The target was a nuclear pore complex subunit from Bacteroidota.

Target sequence: MKEFTLNRDKTTPMVSFDPLKGLLEIKGSSIPEDSHKFYQPLLSWVEEYIALFPPSITINLQFDYLNTSSSKWILKILQMLATYHHNKKCVKFNWYYDEQDIHDTGHYYQSLLDVEFNFIEYR

Starting minibinder sequence: SNRTKEEVFREVKEKLAETLKEIRANGNKPTKKQTNAVIVWRRIVILHADDEDAEIIKLLSQLDKVIVGGVSKGEKKFIELIEKLINEIKKKVN

Computed backbone of the complex, before any changes:
């Protein structure tokens, strides 16, 4: 399975999905004009990846801003990983924050998904 | 969690109304704390919204633009959109 990478842009985050390391990273601001076009490939990649039964997954999420439509796509991705985690207990959820609103958002995702996030403050 | 859309919408409506009251008590000048509260509660609304909530989704998208552009530059629009959002959510929770 091939890695998936996207460079950070003005309105879209950096994406780095490494299937050999089991490391999934999304970092930056997410305010795409077409969130379906941006996120559908990410969701499809994750769906294909977990079907290979990887032994461990680490997902690192570091958002500067997360717009309305992106929030629903992030929920879809995290729900898929949470379901995999409940079956295999092999997913580590790292939520990075530098502002209270992002921290509170991560706590809501954690509660909704019924998994434990590691909350990591950064500068 | 098994919280219904109506239960979530009812809570968000109450929290947004509380925040709006605080903004008005502050001379219609939203603080960073008040702005952050709106950001969080609007995200909660969208996570439970569906195709029947088109007006709510439209207001949330307009609110995104004000937040990204800087609330201090669009204080009147920010307050107007919160009021409209509360009213639309109210229609959904009877």
């Amino acid at each position: 399975m091939k890695e998936f990478t996207l460079n950070r842009d003005k309105t879209t985050p950096m994406v780095s999905f490494d299937p050999l390391k089991g490391l999934l990273e999304i970092k930056g601001s997410s305010i795409p004009e077409d969130s379906h076009k941006f996120y559908q490939p990410l969701l499809s990649w994750v769906e294909e990846y977990i079907a290979l039964f990887p032994p461990s997954i680490t997902i690192n999420l570091q958002f500067d801003y997360l717009n309305t439509s992106s929030s629903k796509w992030i929920l879809k991705i995290l729900q898929m990983l949470a379901t995999y985690h409940h079956n295999k207990k092999c997913v580590k959820f790292n939520w990075y924050y530098d502002e209270q609103d992002i921290h509170d958002t991560g706590h809501y995702y954690q509660s909704l998904l019924d998994v434990e996030f590691n909350f990591i403050e950064y500068r | 969690s098994n919280r219904t859309k109506e239960e979530v919408f009812r809570e968000v409506k109450e929290k947004l109304a509380e925040t709006l009251k605080e903004i008005r008590a502050n001379g219609n000048k939203p603080t960073k704390k008040q702005t952050n509260a709106v950001i969080v509660w609007r995200r909660i609304v969208i996570l439970h919204a569906d195709d029947e909530d088109a007006e709510i989704i439209k207001l949330l998208s307009q609110l995104d633009k004000v937040i990204v552009g800087g609330v201090s530059k669009g204080e009147k629009k920010f307050i107007e959109l919160i009021e409209k959002l509360i009213n639309e959510i109210k229609k959904k929770v009877n």

All structures and outcomes described here were computed, and none was measured.

## Variant 1: L47K/S61D

In the starting design, the first baseline, binder L47 on helix 2 lay against target S71, L75, Y108 and Y109, while S61 on helix 3 only grazed target T68. All told, the L47K/S61D variant was predicted to bind about as strongly, and it was not kept. The binder shifted, leaving K47 in contact with Y108 alone while D61 hydrogen-bonded to T68 and S69. Binder R42 and R43 gained salt bridges to target D101, so polar contacts may have offset the lost hydrophobic packing.

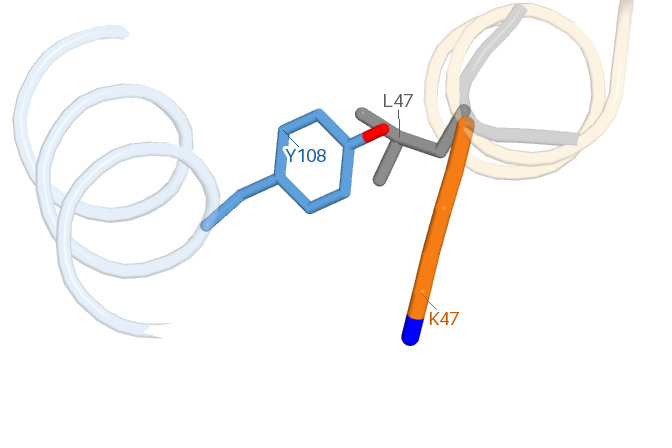
L47K near target Y108, with the old binder laid onto the new pose, the old side chain in gray, the new one in orange and target residues in blue. These views use one predicted model apiece and draw its polar contacts as dashes; the description keeps to bonds found in a majority of the models.

## Variant 2: D64T

Binder D64, on helix 3, hydrogen-bonded to target Y65 and T68, including the T68 backbone, and rested against N67. D64T strongly disfavored binding in the prediction. No reliable complex was obtained, probably because the threonine hydroxyl could not reproduce the hydrogen bonds that a carboxylate accepts.

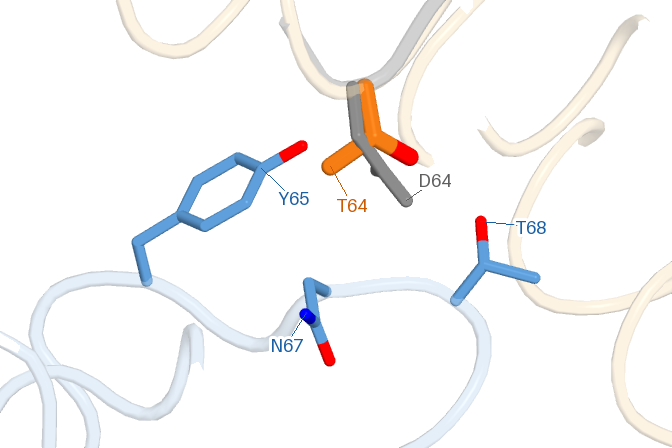
D64T near target Y65, N67 and T68, with the variant laid onto the earlier pose.

## Variant 3: I46L

Binder I46, on helix 2, sat against target T68 and K72, and its backbone hydrogen-bonded to K72. When I46L was put into the binder, predicted affinity fell sharply. The variant could not be placed with confidence. Leucine differs from isoleucine only in its branching, so shape may have mattered, but the contacts did not explain so large an effect.

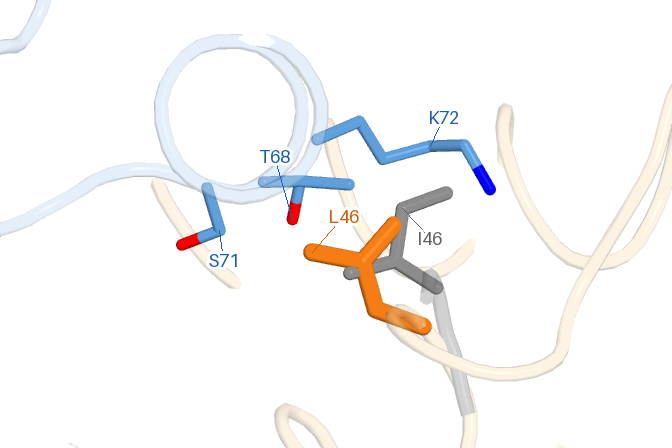
I46L beside target T68, S71 and K72.

## Variant 4: I46V/D64G

These replacements shortened binder I46, which met target T68 and K72, and removed the D64 side chain that bonded to target Y65 and T68. I46V/D64G left the design a far weaker predicted binder, with no dependable binding mode. Losing the carboxylate could have been enough, as in variant 2, so the effect of valine remained unknown.

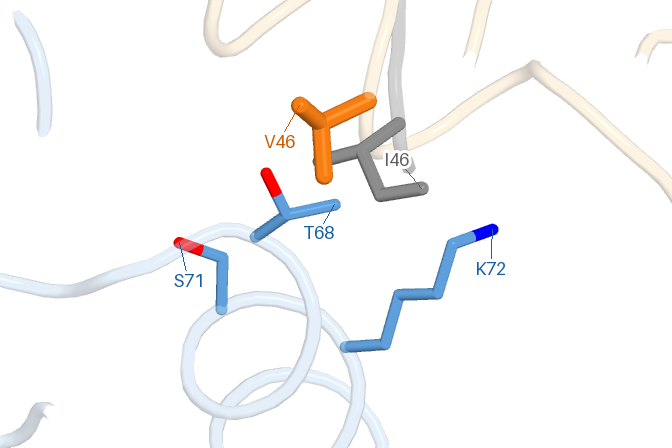
I46V beside target T68, S71 and K72.

## Variant 5: H48F/L60M

Binder H48, at the end of helix 2, hydrogen-bonded to target Y108, and L60 on helix 3 leaned on target T68. The H48F/L60M variant was predicted to bind much more weakly, and its placement was uncertain. The phenylalanine side chain cannot make the bond to Y108, which was one plausible cause, although methionine may also have fitted poorly against T68.

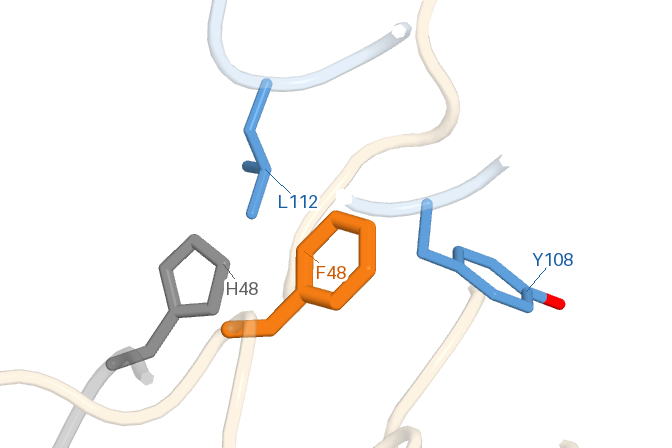
H48F near target Y108 and L112.

## Variant 6: V8E/L60R

Binder V8, on helix 1, had marginal contact with target Y108, while L60 rested on target T68. V8E/L60R heavily disfavored modelled binding, and no credible complex emerged. Both replacements put a charge where a hydrophobic side chain had been, which may have disturbed the interface or the binder's own helical packing.

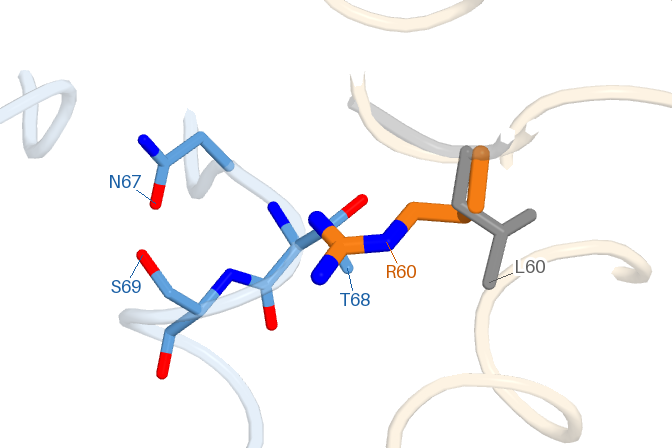
L60R near target N67, T68 and S69, with the variant laid onto the earlier pose.

## Variant 7: L47I

This replacement changed the branching of binder L47, the residue set among target S71, L75, Y108 and Y109. With L47I in the binder, predicted affinity held, and the starting design remained the baseline. I47 kept L75 and both tyrosines but lost S71, while binder R43 gained a salt bridge to target D101. This largely hydrophobic patch appeared to accept either isomer.

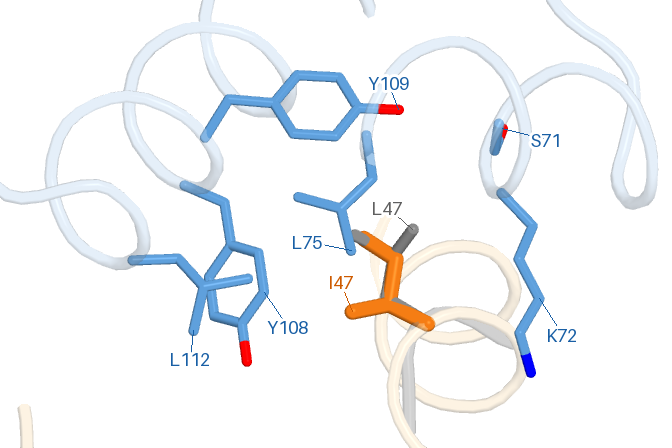
L47I among target S71, K72, L75, Y108, Y109 and L112.

## Variant 8: S1N/N36Q

Binder S1, at the N terminus, brushed target L112, and N36 on helix 2 lay against target D101. S1N/N36Q made the design a far stronger predicted binder and became the baseline. N1 settled against L112, Q36 added a hydrogen bond to target E99 while keeping D101, and binder R43 gained one to target S71. The extra methylene of glutamine probably brought its amide within reach of E99, but neither replacement was tested alone.

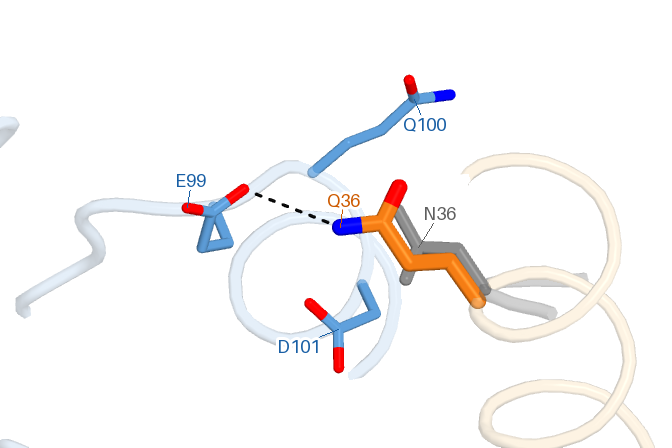
N36Q near target E99, Q100 and D101.

## Variant 9: A49F

Binder A49, in the loop after helix 2, hydrogen-bonded to target K72 through its backbone. The A49F variant was computed to bind far more weakly. F49 kept that bond but added no contact, and a backbone hydrogen bond from binder L60 to target T68, present in the new baseline, disappeared. The bulky ring may have disturbed the loop, though these changes did not fully account for the loss.

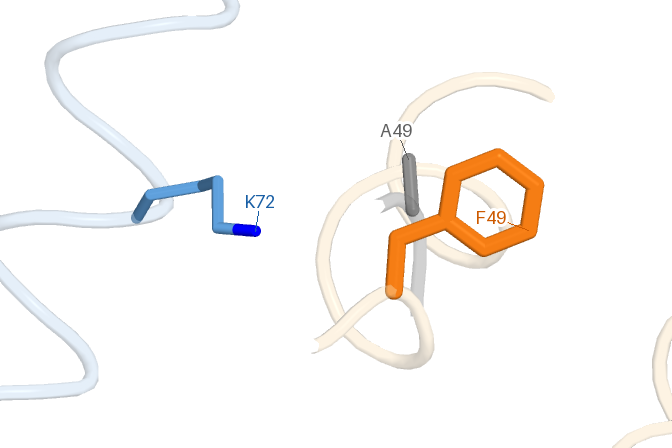
A49F beside target K72.

## Variant 10: L60Y/V68A

On helix 3, binder L60 met target T68 through packing and a backbone hydrogen bond, and binder V68 covered target I31 and Y65. L60Y/V68A markedly disfavored predicted binding, leaving no trustworthy model of the complex. Tyrosine may have crowded T68, alanine may have left I31 and Y65 uncovered, or both.

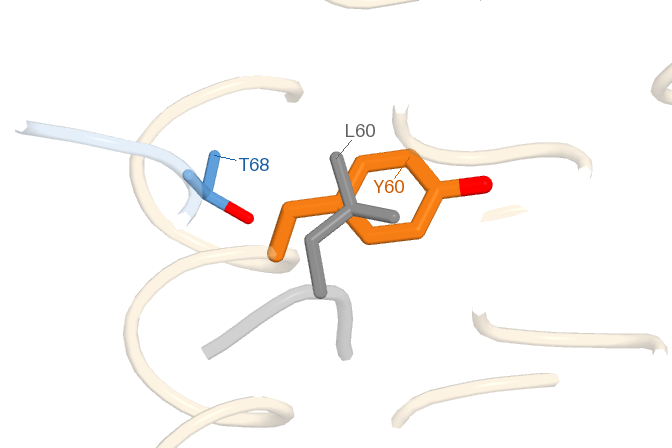
L60Y beside target T68.

## Variant 11: I46R

Binder I46 still lay against target T68 and K72, with its backbone bonded to K72. When I46R was introduced, predicted affinity rose substantially, and the variant became the baseline. R46 touched both residues despite bringing a positive charge close to K72. Binder R42 gained contact with T68, and R43 exchanged target S71 for packing against L66 and a salt bridge to D101. A flexible side chain with a polar tip may have suited this site better than a branched hydrocarbon, allowing its neighbors to resettle.

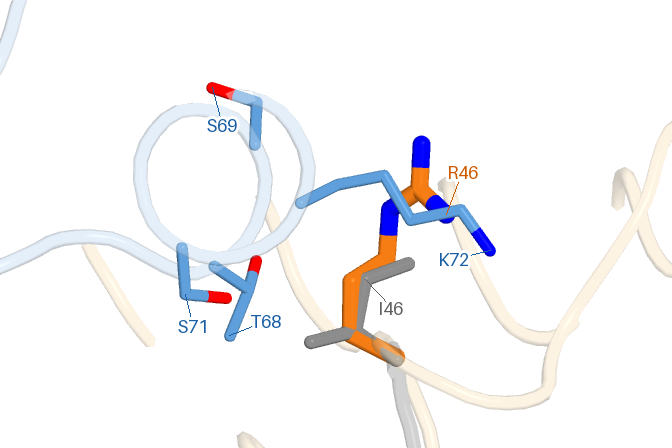
I46R near target T68, S69, S71 and K72.

## Variant 12: N1R/V8F/R43W/L60Y

Binder N1 and V8 made only slight contacts, near target L112 and Y108 respectively, and L60 lay on target T68. Binder R43, on helix 2, hydrogen-bonded to target T105 and the L66 backbone and formed a salt bridge with D101. N1R/V8F/R43W/L60Y left a much weaker predicted binder that could not be positioned reliably. Tryptophan could not have sustained the R43 network, but L60Y had also been in variant 10, and no single cause was isolated.

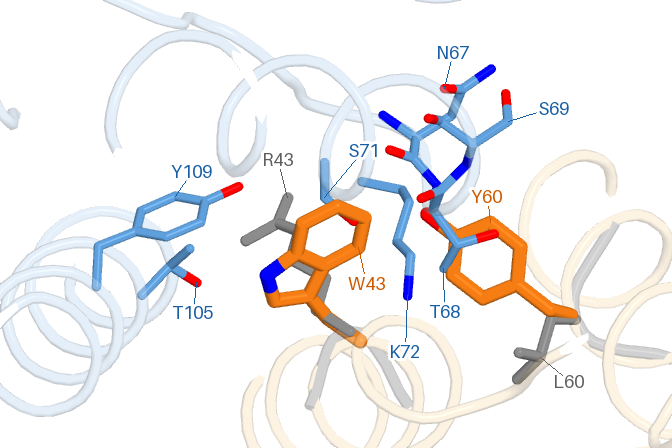
R43W and L60Y near target N67, T68, S71 and T105, with the variant laid onto the earlier pose.

## Variant 13: N1Y/H48F/A49W/I67L

Binder N1 skimmed target S111, L112 and D114, and H48 hydrogen-bonded to target Y108. The backbone of binder A49 bonded to target K72, and I67 on helix 3 rested on target Y65. Altogether, the N1Y/H48F/A49W/I67L variant was expected to bind far more weakly. Y1 and F48 both met L112, but F48 lost Y108, and L67 scarcely reached Y65. W49 kept only the backbone bond. The loss agreed with variants 5 and 9, although it could not be assigned to one replacement.

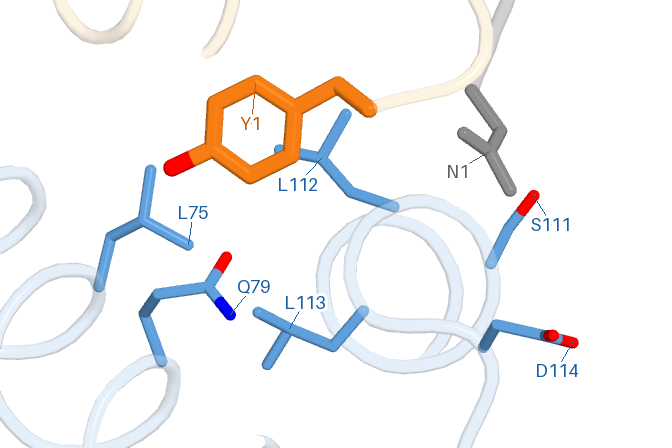
N1Y near target L75, Q79, S111, L112, L113 and D114.

## Variant 14: V93I

Binder V93, on helix 4, had no persistent contact with the target. V93I had a neutral influence on predicted binding and was not retained. I93 also stayed clear of the interface, which probably explained why the added methyl group made little difference.

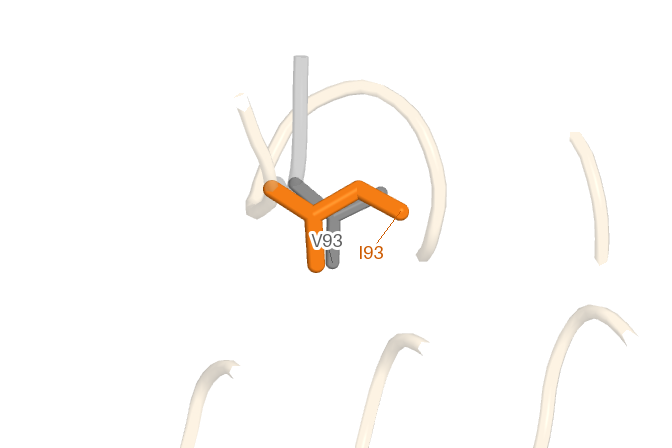
V93I, with no target residue close enough to be drawn.

## Variant 15: V40F/R42M/H48Y/A49S

On helix 2, binder V40 lay against target D101 and D104, R42 hydrogen-bonded to target Y65 and touched T68, and H48 bonded to and rested on target Y108. The backbone of binder A49 bonded to target K72. With V40F/R42M/H48Y/A49S in the binder, predicted affinity rose, and this became the baseline.

F40 reached along the target helix to D104, T105 and Y108. M42 kept T68 but gave up Y65, which binder I39 now contacted. Y48 preserved both interactions with Y108, and S49 kept the bond to K72. Broader aromatic packing with the polar bonds at 48 and 49 intact was a plausible explanation, but the individual contributions were not separated.

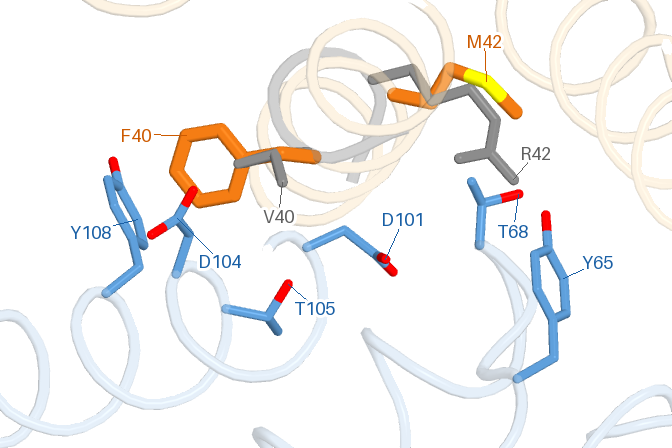
V40F and R42M near target Y65, T68, D101, D104, T105 and Y108.

## Variant 16: R46Q

Binder R46 now rested on target T68, with its charge still near target K72. R46Q left the design an equally good binder by prediction, and the baseline kept arginine. Q46 hydrogen-bonded to T68 and also touched target S69, while binder L47 lost target S71. The position apparently needed no positive charge, and a long, flexible polar side chain seemed to suffice.

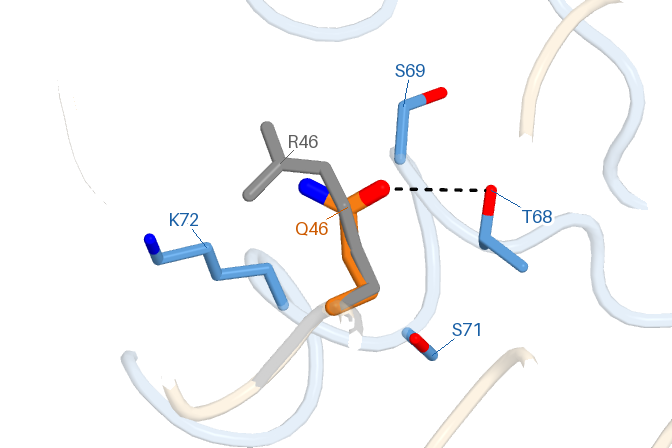
R46Q near target T68, S69, S71 and K72.

## Variant 17: Q36L/Y48N/D50Q/D64W

Binder Q36 hydrogen-bonded to target E99, Y48 to target Y108, and D64 to target Y65 and T68, while D50, in the loop after helix 2, only just reached target K72. All told, the Q36L/Y48N/D50Q/D64W variant was predicted to bind far more weakly, and no convincing complex was found. Several polar contacts were put at risk together, although variant 2 suggested that losing D64 could have been sufficient.

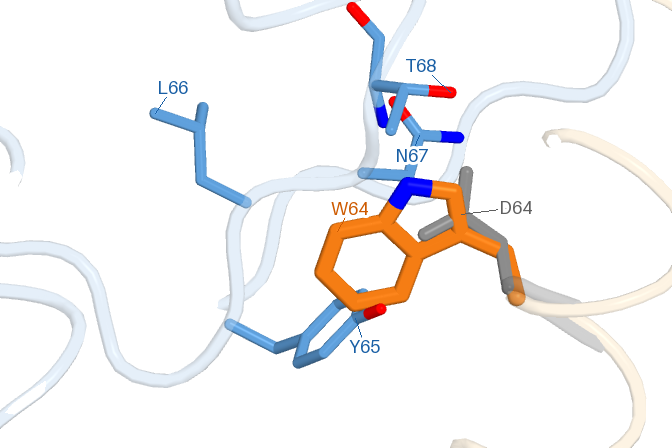
D64W near target Y65, L66, N67 and T68, with the variant laid onto the earlier pose.

## Final design and target preferences

The best design was variant 15, carrying S1N/N36Q/V40F/R42M/I46R/H48Y/A49S. It had a confidently modelled interface and was predicted to bind far more strongly than the starting design.

Final sequence: NNRTKEEVFREVKEKLAETLKEIRANGNKPTKKQTQAVIFWMRIVRLYSDDEDAEIIKLLSQLDKVIVGGVSKGEKKFIELIEKLINEIKKKVN

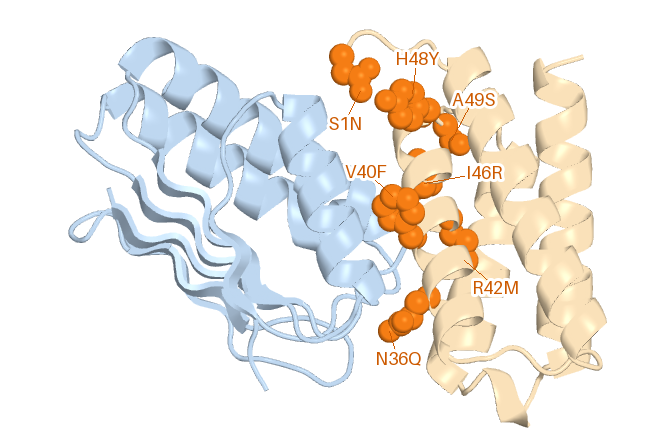
The whole final complex, with the target in pale blue, the binder in pale orange and side chains that differ from the start as orange spheres.

The predictions favored a binder whose helix 2 matched an acidic patch at one end and a hydrophobic patch at the other. Binder K32 and Q36 offered a positive charge and an amide to target E99, while R43 linked target D101, T105 and L66. Binder F40, I44, L47 and Y48 gathered around target Y108. Leucine and isoleucine both served at 47, and the favored designs had a ring capable of hydrogen bonding at 48. Near target T68 and K72, the predictions preferred a long polar side chain at binder position 46 and a small residue at 49.

On helix 3, they favored aspartate at binder position 64 for target Y65 and T68, flanked by aliphatic L60, I67 and V68. The changes most clearly to avoid were D64T, I46L and A49F, each of which sharply weakened predicted binding on its own. Phenylalanine at 48, tryptophan at 43 and every replacement tried at 60 also accompanied large predicted losses, but only in combination with other changes.